Q: What surface of the target does this binder cover?

A: It covers a patch of short helices and adjoining loops on a CoA-binding protein from Cyanobacteriota, where small nonpolar side chains mix with polar groups and exposed backbone. Every structure and binding outcome here is computed rather than measured.

Q: The target sequence is: MESSSNRYFPPTDGELRRILQQAQTIALVGHSPKPERPSYQIAQFLRQVGYRVIPVHPAMQSIAGERCYPSLGAVPGQIDIVNVFRQSQYLPAIAAEAVALSMPVVWAQLGVFHPAAMRIAQPTNLTLIMDTCIKIEYQRLGVEKESPHG

The starting minibinder, 91 residues long, is: SKKELLDENRSVVRNVMLKNLPVFMEVIAEKGDDVEAQLKYFKEKHPKEFKDFQEALEEVNEIAKKLGLKSITEEELLEGIISMVVMEYLQ

Backbone model:
Amino acid sequence: MESSSNRYFPPTDGELRRILQQAQTIALVGHSPKPERPSYQIAQFLRQVGYRVIPVHPAMQSIAGERCYPSLGAVPGQIDIVNVFRQSQYLPAIAAEAVALSMPVVWAQLGVFHPAAMRIAQPTNLTLIMDTCIKIEYQRLGVEKESPHG
Amino acid sequence: SKKELLDENRSVVRNVMLKNLPVFMEVIAEKGDDVEAQLKYFKEKHPKEFKDFQEALEEVNEIAKKLGLKSITEEELLEGIISMVVMEYLQ
């Protein structure tokens, strides 16, 4: 346990819902090529509900049939959410990259949390979400991009 | 458009990073991950390249203004560039 005093207060439900509703393109940092891994499964869910998901991985040329980019800085166009499946120790660097690149949201998955990322994000335009599953929040908040059924 | 401004911002940041890559590598090697120490070293040891960096910061902040966003500081831009160098070239 890092520290019980390191609790952070995530964006409100209204803010999370707005972020998810308005986003179109998600860069998924740490996207696994293996279908059984959570990052792959979450990526497929996000694609199924209507997001464009761009894999970011330093060593892969493609993942899940999509072009993979070596870094956030290499991804062309607008990125609405940076969804992070890397170990917590990488989160501050990813937040710093997002700030320099004017990306609006870093969304770190379950188990991904680092106090230094809070320091980096706090004075900037960046919204930081940590230790939070994007699929669970999508479903919980009733977001409807292009869900195919009930 | 917003997309074009963000692409321009990425190009500005990547161009200054690539143009001055040996300097950023040196800054990492000499000062590790201490952004205040990195910035001081960069300015003192490489003033010409630091001018390139300051010009890039001005361009980034002009784009931020057009997007309705807060300006970023020298430390914030440097920390972002150093992180990009580490992630792309030192892993």
């Amino acid at each position: 346990m890092e520290s019980s005093s390191n609790r952070y207060f995530p964006p409100t439900d209204g803010e999370l819902r707005r972020i998810l509703q308005q986003a179109q393109t998600i860069a998924l940092v740490g996207h696994s090529p293996k279908p059984e891994r959570p990052s792959y499964q979450i990526a497929q869910f996000l694609r199924q509900v209507g997001y464009r998901v761009i894999p970011v991985h330093p060593a892969m040329q493609s993942i899940a049939g999509e072009r993979c980019y070596p870094s956030l800085g290499a991804v062309p166009g607008q990125i609405d959410i940076v969804n992070v499946f890397r170990q917590s120790q990488y989160l501050p660097a990813i937040a710093a990259e997002a700030v320099a690149l004017s990306m609006p949201v870093v969304w770190a998955q379950l188990g991904v949390f680092h106090p230094a990322a809070m320091r980096i994000a706090q004075p900037t335009n960046l919204t930081l979400i940590m230790d939070t599953c994007i699929k669970i929040e999508y479903q919980r908040l009733g977001v409807e991009k292009e869900s195919p059924h009930g | 458009s917003k997309k074009e401004l963000l692409d321009e911002n990425r190009s500005v940041v990547r161009n200054v990073m690539l143009k001055n890559l040996p300097v950023f590598m040196e800054v990492i090697a000499e000062k590790g991950d201490d952004v205040e120490a990195q910035l001081k070293y960069f300015k003192e040891k490489h003033p010409k390249e630091f001018k390139d960096f300051q010009e890039a910061l001005e361009e980034v902040n002009e784009i931020a203004k057009k997007l309705g966003l807060k300006s970023i500081t020298e430390e914030e831009l440097l920390e972002g560039i150093i992180s990009m160098v580490v992630m792309e070239y030192l892993q």

Each design is compared with the incumbent, the best so far. Binder S83, in helix 4, rests against target A93. Should S83D be considered a gain-of-binding substitution?

A: No, predicted binding falls sharply, and no reliable bound arrangement emerges. Aspartate may be costly to bury against alanine, especially near the target's acidic E97.

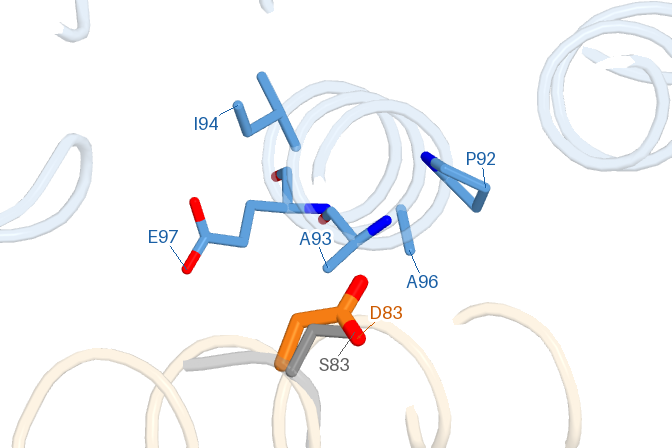
S83D near target A93, A96 and E97, with the old side chain gray, the new one orange and target residues blue. In every panel, a dashed line is a polar contact in that particular model; a bond that most other predictions lack is treated as absent in the text.

Q: The binder's terminal Q91 grazes target P58, R86 and Y90. Does the Q91F design hold on as well as before?

A: No, it is predicted to hold far less well. Its placement is uncertain, so no contacts explain the loss.

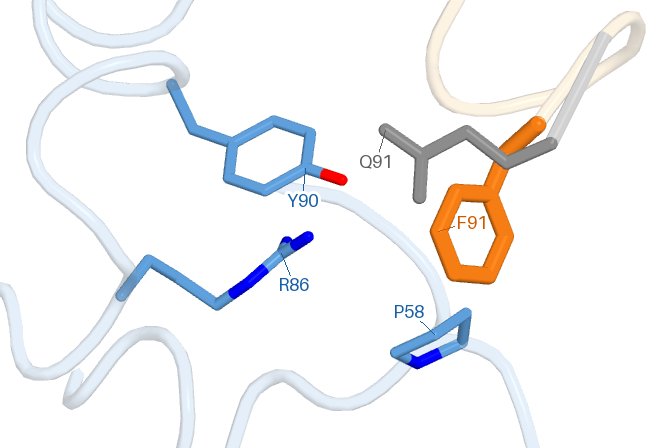
Q91F with target P58, R86 and Y90.

Q: Binder I72, in a loop, brushes target V99 and A100. Would I72F make the binder hold more firmly?

A: No, much less firmly in the prediction, with no dependable docking. A rigid aromatic ring may be too bulky here.

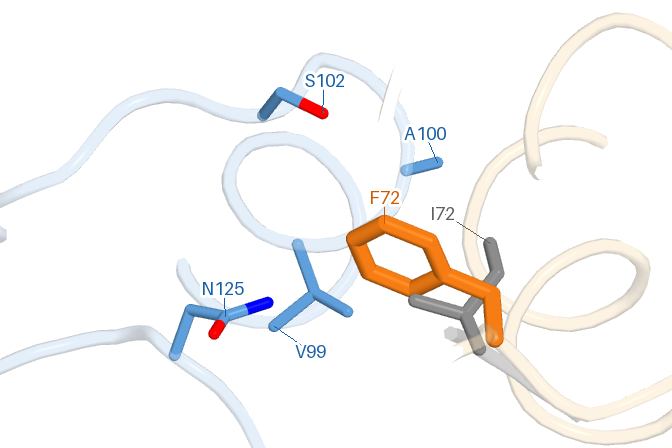
I72F with target V99, A100, S102 and N125.

Q: Binder K2, in helix 1, just reaches target Q78. Does K2M gain binding?

A: No, it shows a large computed loss and no settled position. Losing the positive charge might matter, but so slight a contact explains little.

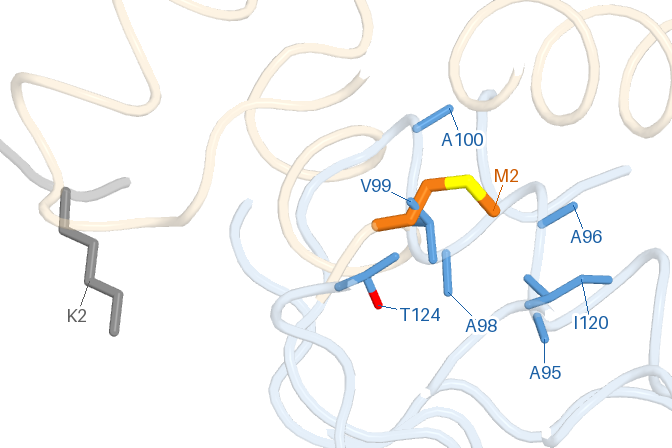
K2M with target residues including A96, V99 and A100.

Q: Back at the loop beside target V99 and A100, does I72L preserve the binder's hold?

A: No, the modelled hold is far weaker and the complex poorly defined. Leucine matches isoleucine in size, so branching may matter in this setting.

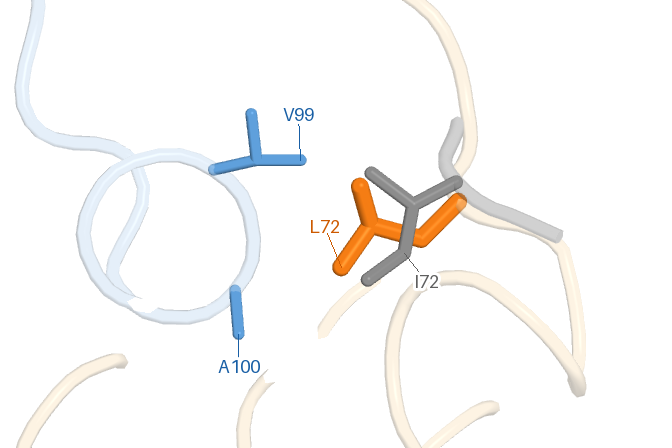
I72L with target V99 and A100.

Q: Would K2L, putting leucine near target Q78, give a firmer grip?

A: No, a much looser one is expected. There are no trustworthy new contacts to show why.

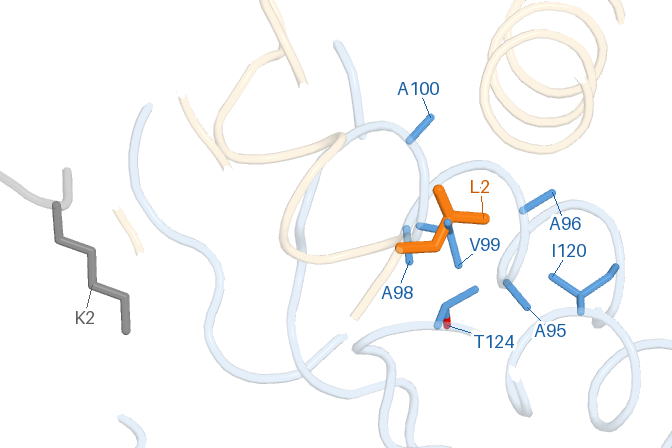
K2L with target residues including A96, V99 and A100.

Q: K2Q keeps that neighbour of target Q78 polar but uncharged. Does it count as a gain?

A: No, predicted binding drops steeply, and the docking is unresolved. Polarity alone apparently cannot replace lysine.

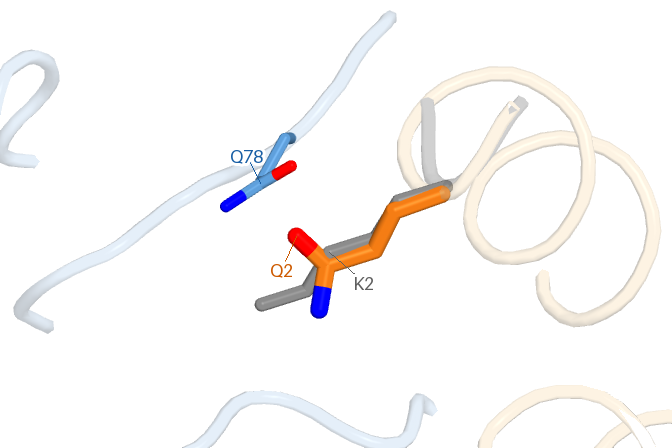
K2Q with target Q78.

Q: Binder G80, in helix 4, lightly meets target A96, E97 and A100. Does the G80A design hold on as well?

A: No, it is modelled to hold far less well, without a clear placement. The helices may approach too closely to admit even a methyl group.

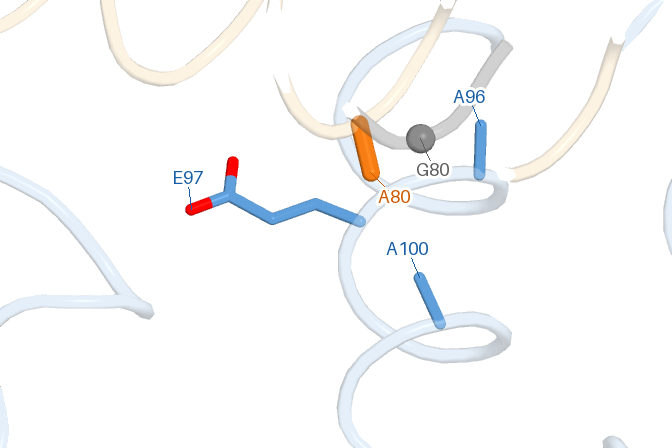
G80A with target A96, E97 and A100.

Q: Binder loop residue L69 lies against target N125. Would L69G tighten the hold?

A: No, the predicted hold weakens greatly, leaving the binding mode uncertain. Glycine removes the packing side chain and probably loosens the loop.

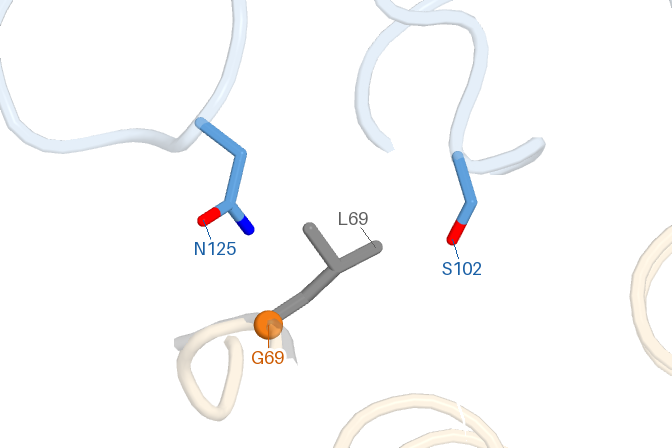
L69G with target S102 and N125.

Q: K2F puts a ring where lysine skims target Q78. Is that a gain-of-binding substitution?

A: No, the computed loss is large, again with no reliable complex. All four replacements remove lysine's charge, a possible common cause that the contacts cannot confirm.

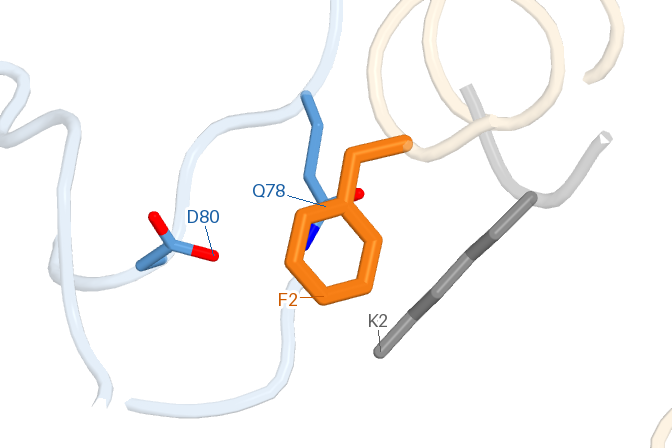
K2F with target Q78 and D80.

Q: Binder L77, in helix 4, makes marginal contact with target A100. Does L77V hold on as well?

A: No, far less well by prediction, and where it sits is unclear. Valine is shorter and less suited to helices, so the binder's own fold may suffer.

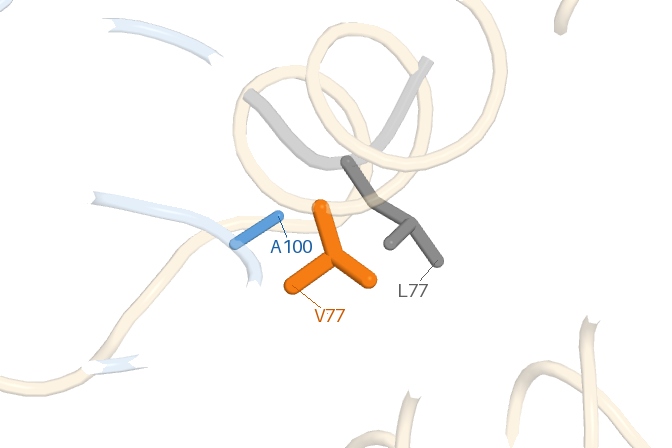
L77V with target A100.

Q: Binder R14, in helix 1, leans on target G73. Would R14Q bind more firmly?

A: No, it is expected to bind much less firmly, with no convincing fit. Glutamine may lack the reach and charge that suit arginine to exposed backbone carbonyls. The starting design remains the incumbent.

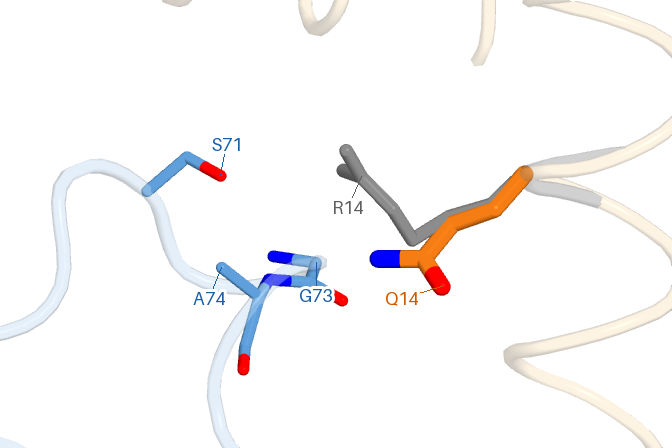
R14Q with target S71, G73 and A74.

Q: Binder E79, in helix 4, forms a salt bridge with target R119 and touches I120. Should E79V be considered a gain?

A: Yes, it gains predicted binding and becomes the incumbent. Valine gives up both contacts and only grazes target A96. An exposed salt bridge can be worth little, and a small nonpolar residue may be easier to bury beside this alanine-rich helix.

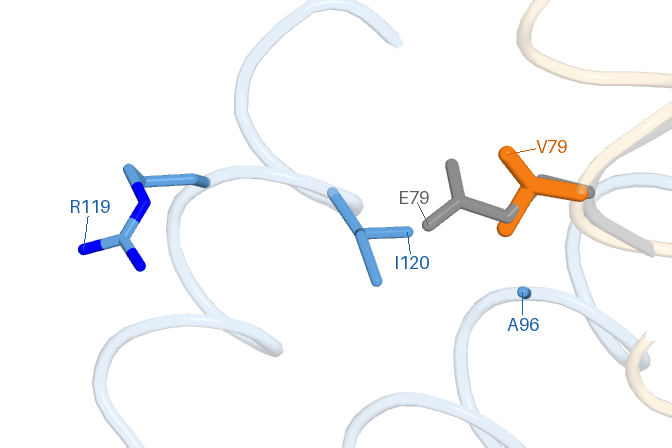
E79V with target A96, R119 and I120.

Q: Binder A64, in helix 3, has no consistent target contact. With A64R added to E79V, does the binder hold on as well?

A: Yes, and even better in the prediction, so both are carried forward. Arginine hydrogen-bonds to the backbone of target V99 and to S102 and N125, its length apparently spanning a gap that alanine cannot. Binder N9 also gains packing against target L101 and a hydrogen bond to S102.

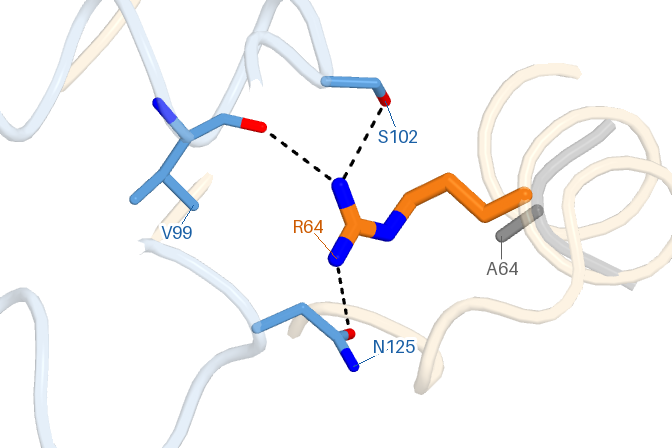
A64R with target V99, S102 and N125.

Q: Binder E76, in helix 4, sits at the fringe of target V99, P123 and T124. Would adding E76I make the hold firmer?

A: Yes, the modelled hold is firmer, making this the incumbent. Isoleucine settles against target V99, probably a better partner for a hydrocarbon than for a carboxylate. Binder I72, V79 and M84 gain packing against target A100, A93 and G73 respectively, while binder D7 loses its hydrogen bond to the backbone of target G77.

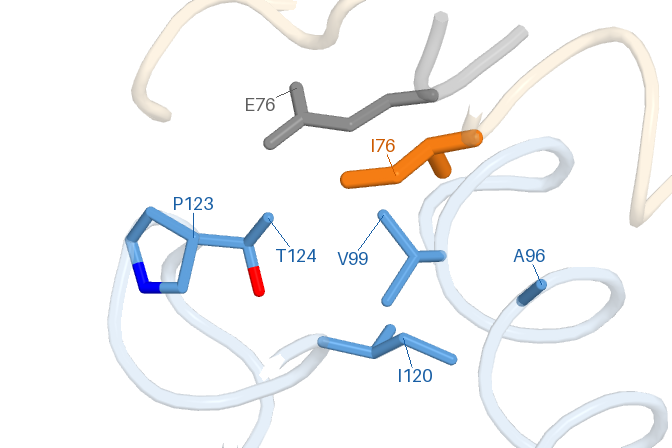
E76I with target residues including V99, P123 and T124.

Q: Binder I72 now rests against target A100. Is I72L a gain on this incumbent?

A: No, predicted binding is about neutral, and the incumbent keeps isoleucine. Leucine contacts target V99 and T124 instead. The same substitution is very costly in the starting design, so the improved surroundings may let the loop tolerate a different shape.

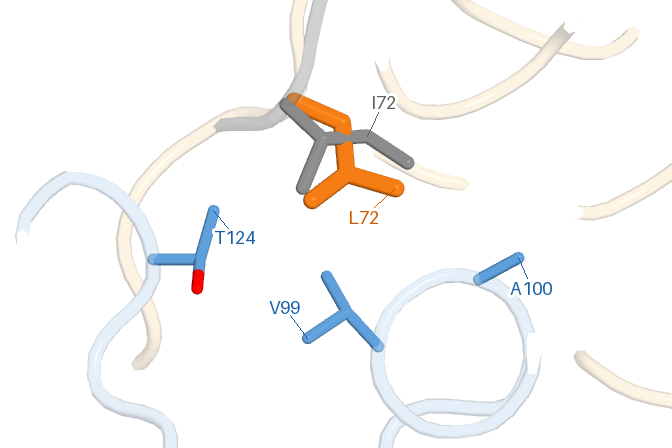
I72L with target V99, A100 and T124.

Q: Which design ranks highest overall?

A: The one combining A64R, E76I and E79V. It is predicted to bind far better than the start, with a confidently modelled interface.

Its sequence is: SKKELLDENRSVVRNVMLKNLPVFMEVIAEKGDDVEAQLKYFKEKHPKEFKDFQEALEEVNEIRKKLGLKSITEEILLVGIISMVVMEYLQ

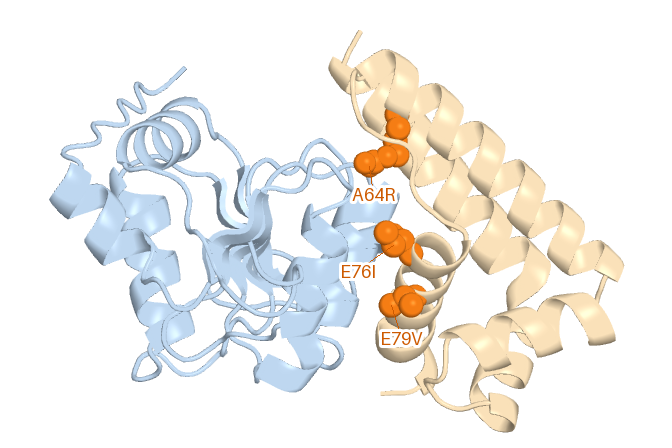
The whole final complex, with the target pale blue, the binder pale orange and the side chains from A64R, E76I and E79V as orange spheres.

Q: What does this target want from a binder?

A: The predictions favor hydrogen-bond donors that reach its exposed backbone. Binder R10 bonds to target G73, A74 and V75, and binder R14 to G73. Binder N9 and R64 bond to the backbone of target A100 and V99 respectively, and both reach S102. Binder L6 and V13 add nonpolar packing nearby.

Along binder helix 4, they favor branched nonpolar residues over glutamate at 76 and 79, facing target V99, A93 and A96. Glycine suits position 80, and serine suits 83, where it hydrogen-bonds to target E97. Binder M84, M87, E88 and Q91 extend the interface toward target G73, S71 and P58. In the binder's loop, they favor an aliphatic residue at 72 and leucine at 69, beside the hydrogen bond from K70's backbone to target N125. Several of these residues, including N9 and R10, are never varied, so their importance is inferred from contacts alone.

The predictions disfavor aspartate at 83, alanine at 80, phenylalanine at 72 or 91, shortening R14, L69 or L77, and replacing K2. Those penalties all come from the starting design, and I72L shows that a substitution's computed cost can change with the rest of the interface.